The target is an OB domain-containing protein from Triticum turgidum subsp. durum.

Target sequence: MRLRSPLSSVPANRGDGQAADADFLLDSWLGALRDLGGDRGWQQPGIGKIRVDRALDRACRVVGVVTLCTPNGYGDLMLNLKDPSGTIDASVHKKVLSNENLSKGLSVGSVIVLKQVAVLRPSSTVCYLNVTQKNVEKVLFVHLHIILL

Starting minibinder: MSEEEKLFLEQTQEFFEIEEKYDEKEEKLEEEYESGLADYEDFKELYNNSVKELKKMQKKYNKLYKELE

The two are predicted to dock like this:
């Protein structure tokens, strides 16, 4: 069973299931692979394999399809990100959302590329990405409308 | 809202406050560096201080989560 954090105000269930395997056929995902050099760009450690310094957890690069996208009670945006290796929840700071083009791009089916993003561990079995503006390298729309930051 | 959820939201807010604080400090340090008033060791110190504060936050919340068990 996938662990769902209390930080997530996201509905617990994507029970329709219609995009799970097809997420990696999305134009946004294929566009991200092309921009990162095809398979070589994708070969960095996957979301399910994030390994970090225990003292300060930073993921060098994370590339993921947004599968859930919900505001939380503090004005931040909660995402679930997926790649072929796994999933992870991410809190996106409200200051990132102040860019209207970026906020429109943070929807289900988009791909986000993150650099040096913090990994927060509320427990031994749960971790999150905490995303600030400096961490967002780019966002690719589900329809290949690319927004560069 | 459960107590665990409340702690997670509080930890996330504290994290964002710490990161914003150090982002602002870094911006000021960049200006000092361009003016010749700061050097690379000042950036290392700033980074180390941010790591210390994040570690203290994580230790605080790890203890609080454990108390909910």
């Amino acid at each position: 069973m996938r662990l769902r954090s209390p930080l997530s105000s996201v509905p617990a269930n994507r029970g329709d299931g219609q995009a799970a395997d097809a997420d990696f056929l999305l134009d946004s995902w294929l566009g991200a692979l092309r921009d990162l050099g095809g398979d070589r760009g994708w070969q960095q450690p996957g979301i399910g394999k994030i390994r970090v310094d225990r003292a300060l957890d930073r993921a060098c690069r994370v590339v993921g399809v947004v599968t859930l996208c919900t505001p939380n009670g503090y004005g931040d945006l909660m995402l679930n990100l997926k790649d072929p290796s796994g999933t992870i929840d991410a809190s996106v700071h409200k200051k990132v959302l102040s860019n209207e083009n970026l906020s429109k791009g943070l929807s289900v089916g988009s791909v986000i590329v993150l650099k040096q993003v913090a990994v927060l561990r509320p427990s031994s079995t749960v971790c999150y990405l905490n995303v600030t503006q400096k961490n967002v390298e780019k966002v690719l729309f589900v329809h290949l409308h690319i927004i560069l930051l | 809202m459960s107590e665990e959820e409340k702690l997670f939201l509080e930890q996330t807010q504290e994290f964002f406050e710490i990161e914003e604080k150090y982002d602002e400090k870094e911006e000021k340090l960049e200006e000092e560096y361009e003016s010749g008033l700061a050097d690379y060791e000042d950036f290392k110190e700033l980074y180390n201080n941010s790591v210390k504060e994040l570690k203290k936050m994580q230790k605080k919340y790890n203890k609080l989560y454990k108390e909910l068990e």

All structures here, and all verdicts on whether binding rises, falls or holds, are computed rather than measured.

## Round 1

Could E5Q/E19R cost the binder some of its grip?

Result: Yes, the predicted grip loosens, and the starting design remains the parent, the best so far. Binder Glu5 has no steady contact, but Glu19 forms a salt bridge with target Arg58. The variant cannot be placed reliably, though repulsion between two arginines is a likely cause.

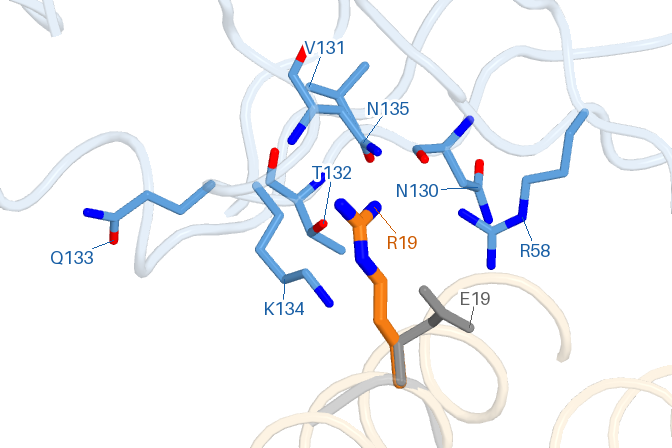
E19R overlaid on the parent's pose near target Arg58 and Thr132, with the old side chain gray, the new one orange and target residues blue. Dashes in these pictures mark polar contacts in a single prediction; the description keeps to bonds found in a majority of the models.

## Round 2

With F8N/L9Y, would the binder hold on more firmly?

Result: No, less firmly, by prediction. Binder Phe8 rests against target Ser5, Pro122 and Tyr128, and binder Leu9 against target Tyr74. No dependable pose emerges. Small, polar asparagine may forfeit packing, or tyrosine may crowd its neighbors.

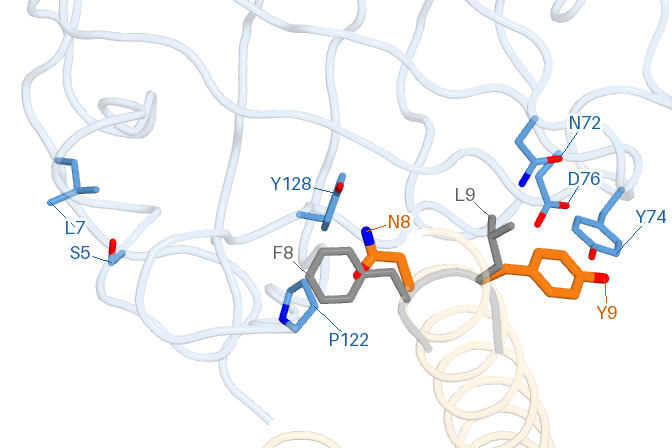
F8N/L9Y beside target Tyr74, Pro122 and Tyr128.

## Round 3

Is it correct that F16L/V51S outperforms the parent?

Result: No, it is predicted to underperform. Binder Phe16 spans target Asp76, Ser91, His93, Asn130 and Thr132, whereas binder Val51 only grazes target Leu56. The new pose is uncertain, but leucine probably cannot cover the ring's broad footprint.

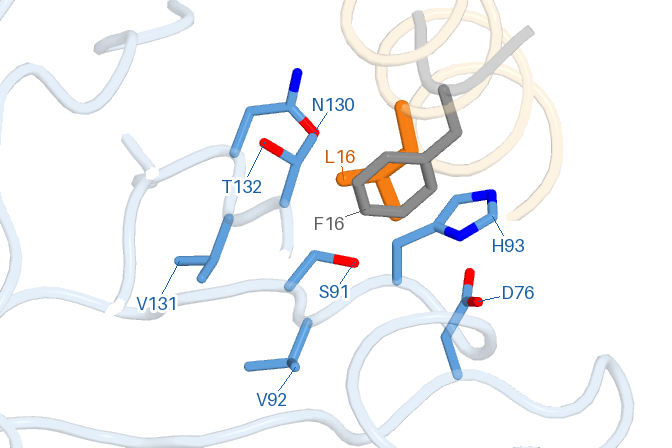
F16L among target Ser91, His93 and Asn130.

## Round 4

Does Q13N/V51Y weaken binding?

Result: No, computed binding looks unaffected, and the parent stays. Shortening binder Gln13 removes packing on target Tyr74 and a hydrogen bond to Asp76, while binder Tyr51 finds no lasting partner. The pose shifts and binder Phe16 picks up target Val131, which may compensate.

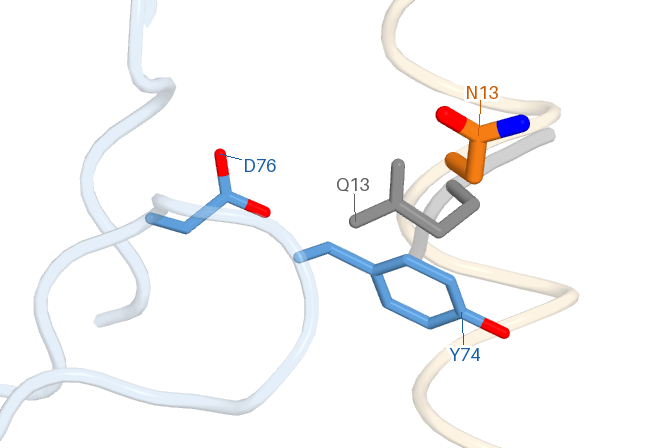
Q13N near target Tyr74 and Asp76.

## Round 5

How does F15M/E26Q change binding?

Result: It erodes predicted binding. Binder Phe15 lies on target Ala118, Leu120 and Asn130, and binder Glu26 pairs with target Lys134. Trading a flat ring for a flexible chain could hurt, as could removing the charge. The variant's own contacts are unresolved.

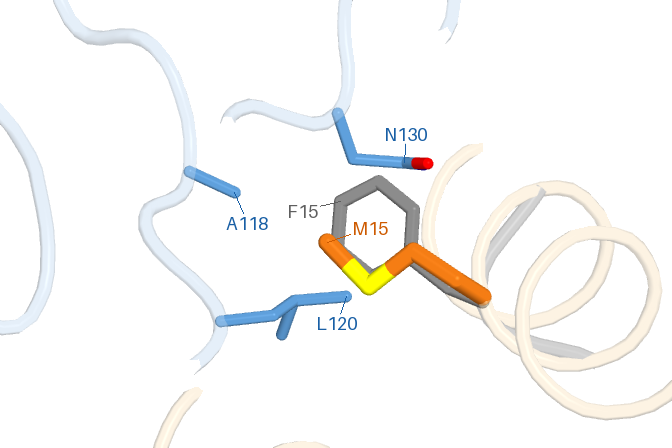
F15M beside target Ala118, Leu120 and Asn130.

## Round 6

Could E19N/Q58S loosen the binder's grip?

Result: No, the modelled grip stays as before, so the parent is kept. In a shifted pose, binder Asn19 hydrogen-bonds to target Arg58 and Asn130, perhaps making up for the lost salt bridge. Binder Ser58 gives up glutamine's bond to the target Arg121 backbone, and binder Asp23 exchanges its bridge to target Lys134 for a hydrogen bond to Thr132.

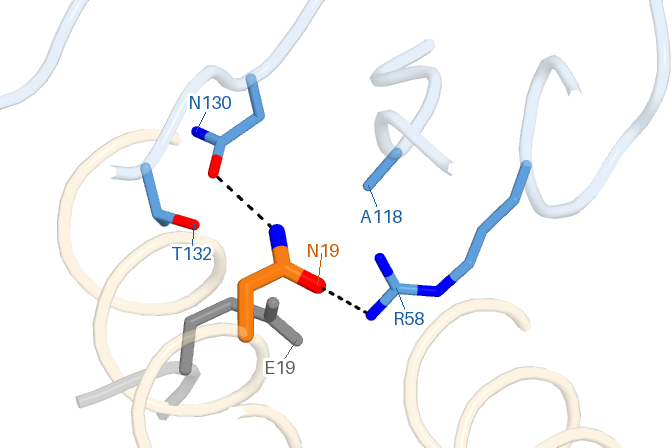
E19N near target Arg58, Asn130 and Thr132.

## Round 7

Would a binder carrying L9I/Y47V hold the target more firmly?

Result: No, its expected hold is less firm. Binder Leu9 leans on target Tyr74, where isoleucine, branching nearer the backbone, may fit poorly. Binder Tyr47 has no steady target contact, so any effect there may come through the fold. No trustworthy pose is available to check either idea.

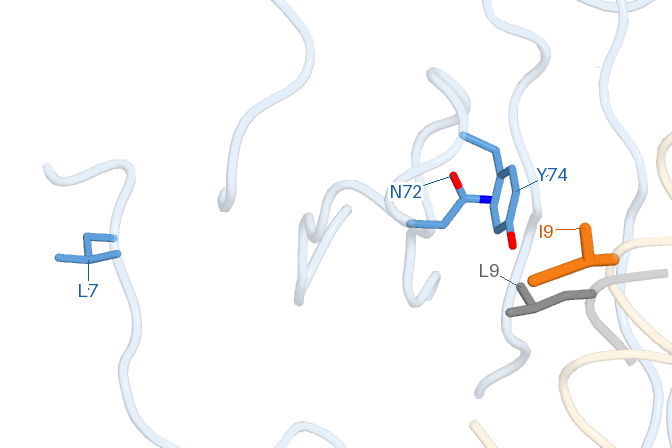
L9I beside target Leu7, Asn72 and Tyr74.

## Round 8

Is it fair to say that E4W/K55T outperforms the parent?

Result: No, predicted performance is on par, and neither swap is kept. Binder Glu4 and Lys55 make no consistent target contact, which may explain the tolerance, although the variant's placement is uncertain.

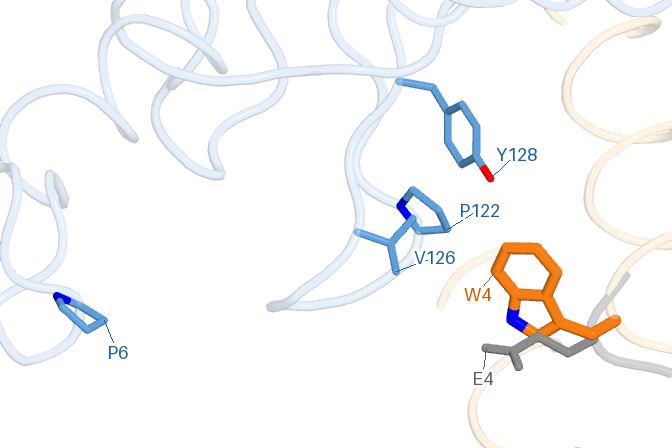
E4W near target Pro122, Val126 and Tyr128.

## Round 9

Does Q58A/N62V weaken binding?

Result: No, it greatly strengthens predicted binding, and this variant becomes the parent. On the binder's second helix, Ala58 drops glutamine's hydrogen bond to the target Arg121 backbone and settles against target Ala55. Binder Val62 packs against target Pro122, which asparagine only brushed.

As the pose shifts, binder Phe8 moves from target Pro122 to Met78, and binder Gln11 gains a hydrogen bond to target Tyr128. Compact nonpolar side chains plausibly seat the helix better on this nonpolar surface, though neither swap can be credited alone.

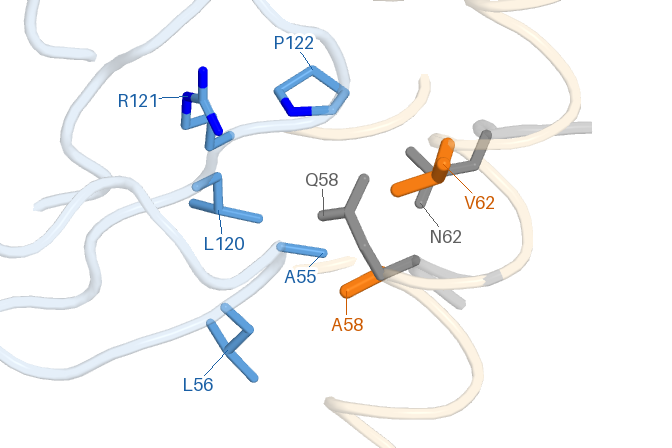
Q58A/N62V near target Ala55, Arg121 and Pro122.

## Round 10

What does F15L/L54G do to binding?

Result: It reduces computed binding. Binder Leu15 keeps target Leu120 and Asn130 but misses Ala118, which phenylalanine reached. Binder position 54 hardly meets the target before or after, yet glycine may destabilize its helix. New contacts from binder Thr12 apparently fail to compensate.

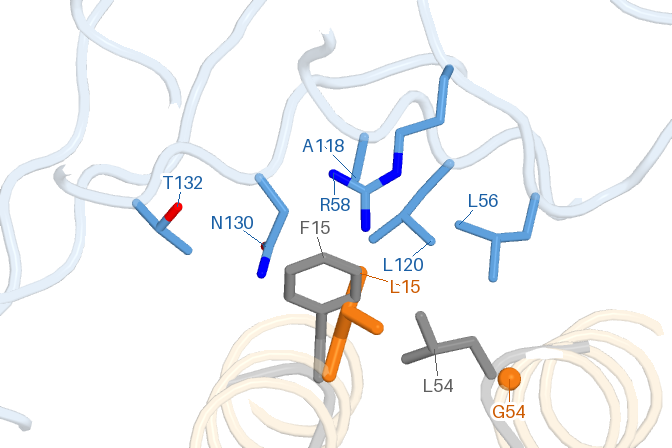
F15L/L54G near target Leu56, Ala118 and Leu120.

## Round 11

Could F8K/V51E cost the binder some grip?

Result: No, the predicted grip tightens, and both swaps join the parent. Binder Lys8 loses the ring's contact with target Met78 but still lies along Tyr128 and adds a salt bridge to Asp89. Binder Glu51, replacing an unengaged valine, pairs with target Arg58. Matching charges probably helps, although the two contributions cannot be separated. Binder Glu4 also gains contact with target Val126.

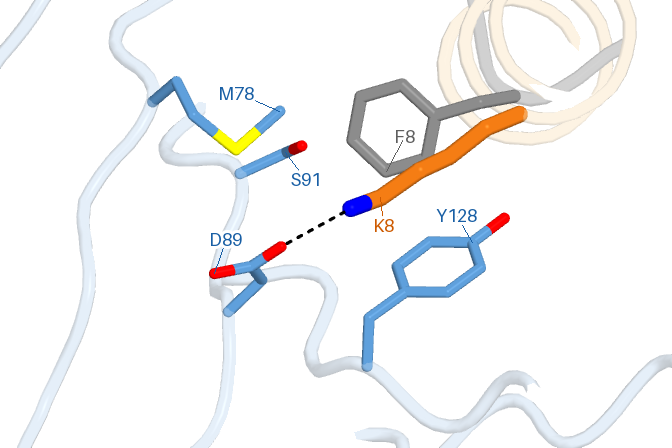
F8K beside target Met78, Asp89 and Tyr128.

## Round 12

Given A58E/Y65N, would the binder hold on more firmly?

Result: No, far less firmly in the prediction. Binder Glu58 leaves target Ala55 and Leu56 for Leu120 and Arg121. Binder Asn65 replaces tyrosine's packing across target Pro122, Ser123 and Val126 with a hydrogen bond to the Pro122 backbone. The pose shifts, and binder Lys8 loses both partners. The new polar bonds seem a poor exchange for the earlier fit.

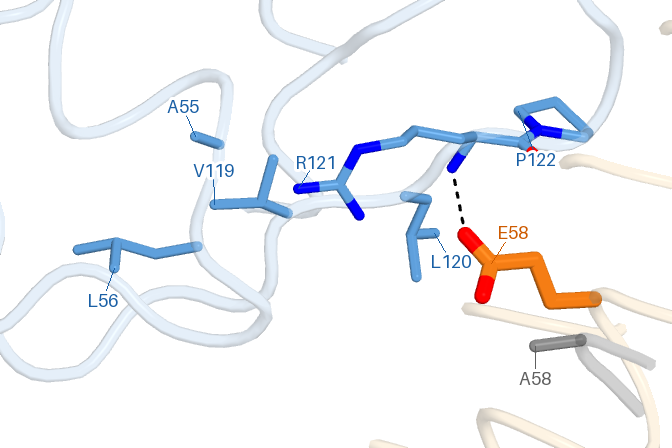
A58E among target Ala55, Leu56, Leu120 and Arg121.

## Round 13

Is it correct that F15T/Y65V binds better than the parent?

Result: No, it is expected to underperform badly. Binder Phe15 covers target Ala118 and Asn130, and binder Tyr65 covers the target loop around Pro122. The variant has no reliable pose, but both replacements are shorter and beta-branched, so they may sacrifice reach and helix stability.

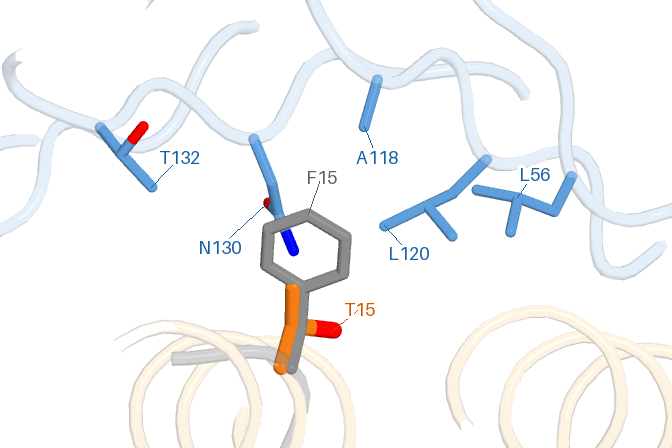
F15T overlaid on the parent's pose near target Ala118, Leu120 and Asn130.

## Round 14

Does K8H/E69H weaken binding?

Result: No, modelled binding looks unchanged, and the parent stands. Binder His8 loses the bridge to target Asp89 but keeps Tyr128 and regains Met78, suggesting that ring packing can stand in for the charge pair. Binder position 69, at the chain's end, has no steady partner either way.

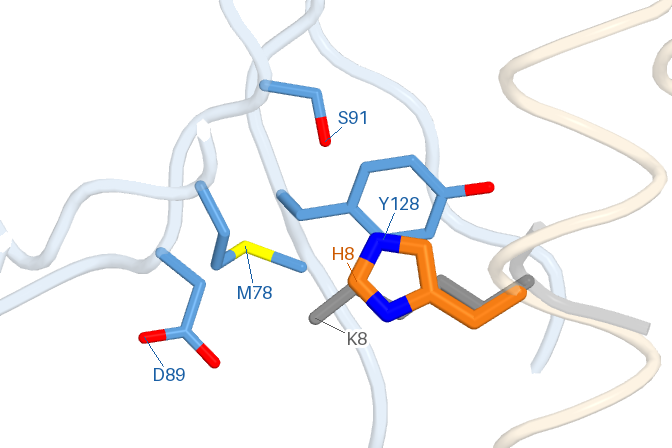
K8H beside target Met78, Asp89 and Tyr128.

## Round 15

How does Q11W/A58K affect binding?

Result: It sharply erodes predicted binding. Binder Trp11 spreads over target Leu120, Arg121 and Pro122 but lacks glutamine's hydrogen bond to Tyr128. Binder Lys58 leaves target Ala55 and Leu56 and merely skims Asp57. Binder Glu51 also loses its salt bridge, and Val62 its contact with target Pro122, as though added bulk pries the second helix away.

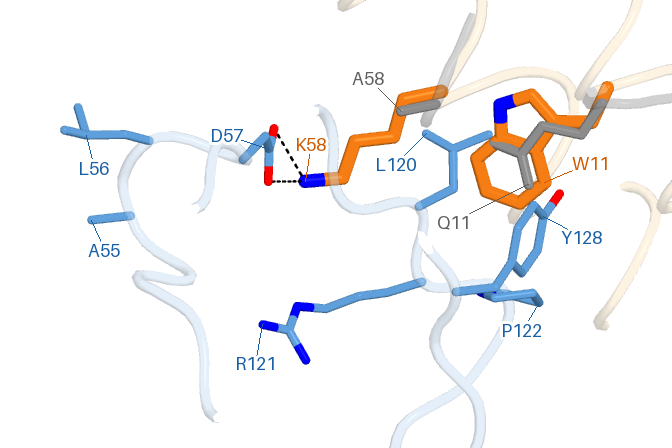
Q11W/A58K near target Ala55, Leu56, Leu120 and Tyr128.

## Round 16

Could E20P/L54F take away some of the binder's grip?

Result: Yes, the computed grip loosens greatly. Binder Glu20 hydrogen-bonds to target His93 and pairs with Lys95, while binder Leu54 makes only glancing contact. Proline cannot supply those bonds and tends to break helices. It is the likelier cause, but the swaps come together and the pose is unresolved.

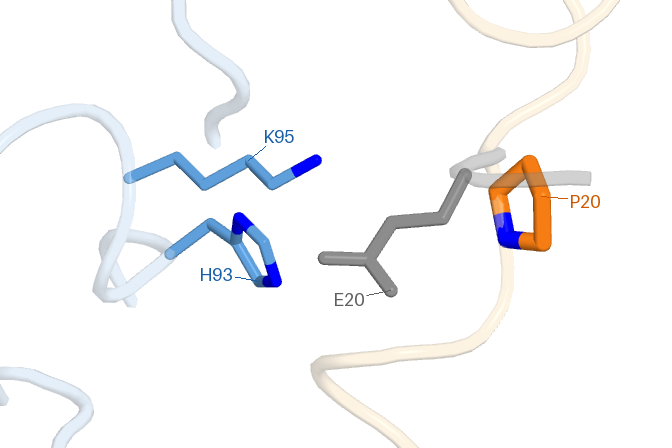
E20P overlaid on the parent's pose beside target His93 and Lys95.

## Round 17

Would Q13F/E20R give the binder a firmer hold?

Result: No, the predicted hold is far weaker. The binder adopts a different pose in which neither new residue has a steady partner. Its Gln13 contact with target Tyr74 is gone, as are its Glu20 bonds to target His93 and Lys95. Arginine is probably repelled by that lysine.

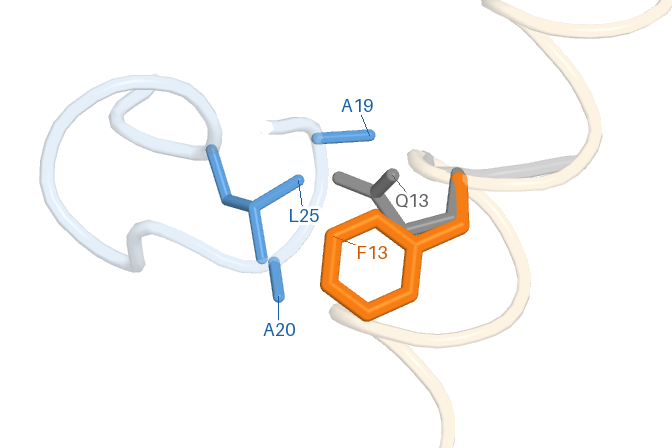
Q13F, with the parent overlaid on the variant's pose, near target Ala19, Ala20 and Leu25.

## Round 18

Is it accurate to say that Q13R/D23N outperforms the parent?

Result: No, the two are predicted to be on par, and the parent is retained. Binder Arg13 rests on target Tyr74 as glutamine did, and binder Asn23 turns a salt bridge with target Lys134 into a hydrogen bond. Keeping both partners likely explains the tie.

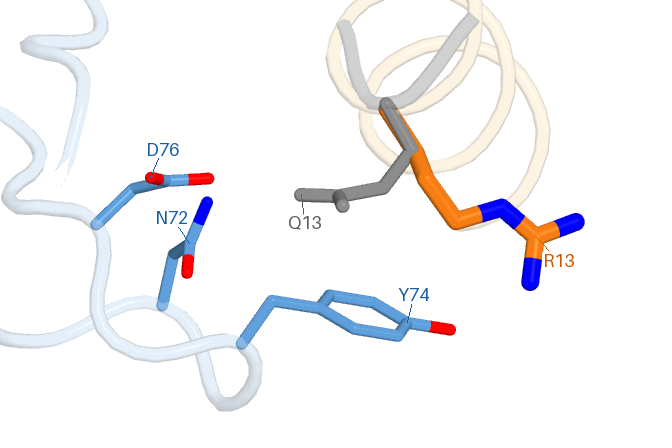
Q13R near target Asn72, Tyr74 and Asp76.

## Round 19

Does Q11I/F16T weaken binding?

Result: Yes, predicted binding falls steeply. Binder Thr16 retains only target His93 from the broad patch beneath phenylalanine. Binder Ile11 cannot hydrogen-bond to target Tyr128 and scarcely reaches Leu120. Losing the ring probably matters most, though both swaps remove contacts.

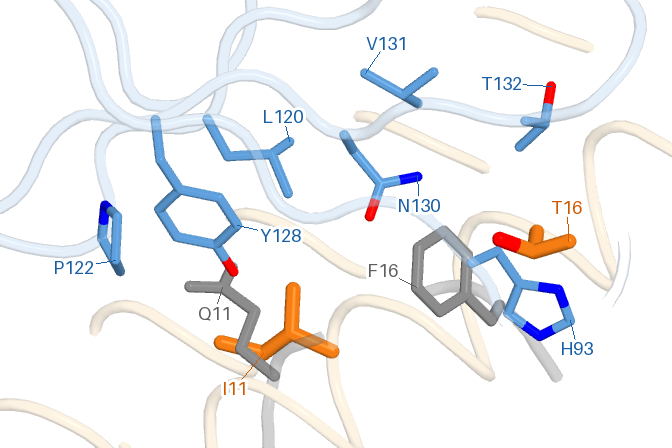
Q11I/F16T near target His93, Leu120, Tyr128 and Asn130.

## What the predictions favor

The best design comes from round 11 and carries F8K/V51E/Q58A/N62V. It is predicted to bind far better than the start, with a confidently modelled interface.

Final sequence: MSEEEKLKLEQTQEFFEIEEKYDEKEEKLEEEYESGLADYEDFKELYNNSEKELKKMAKKYVKLYKELE

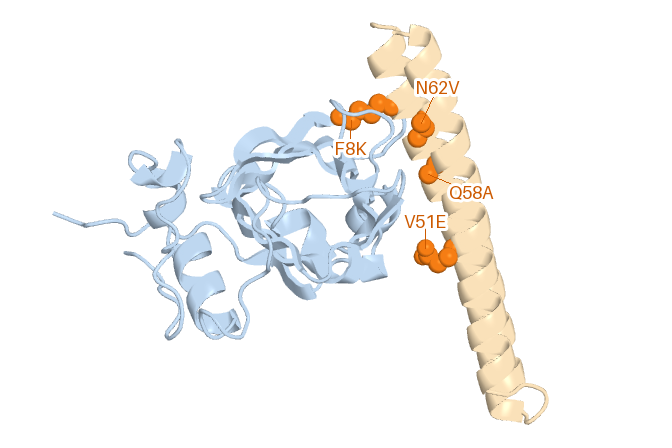
The final complex, with the target pale blue, the binder pale orange and side chains that differ from the start as orange spheres.

On the binder's first helix, the predictions favor aromatic rings at 15 and 16, lying across the target strands around Asn130. Leu9 against target Tyr74 and Gln11 bonded to target Tyr128 support them. On the second helix, they favor small, nonpolar Ala58 and Val62 against target Ala55, Leu56 and Pro122, with binder Tyr65 covering the adjoining target loop.

Around this core, the favored design sets acids against the target's basic residues: binder Glu19 and Glu51 face Arg58, Glu20 faces Lys95, and Asp23 and Glu26 face Lys134. Asparagine appears tolerable at binder 19 or 23, position 8 accepts lysine or histidine, and position 13 accepts several polar side chains.

The predictions disfavor arginine at binder 19 or 20, smaller replacements for the rings at 15, 16 and 65, long charged residues at 58, and proline or glycine within the helices. Because every swap is tested in a pair, each single-position preference remains an inference.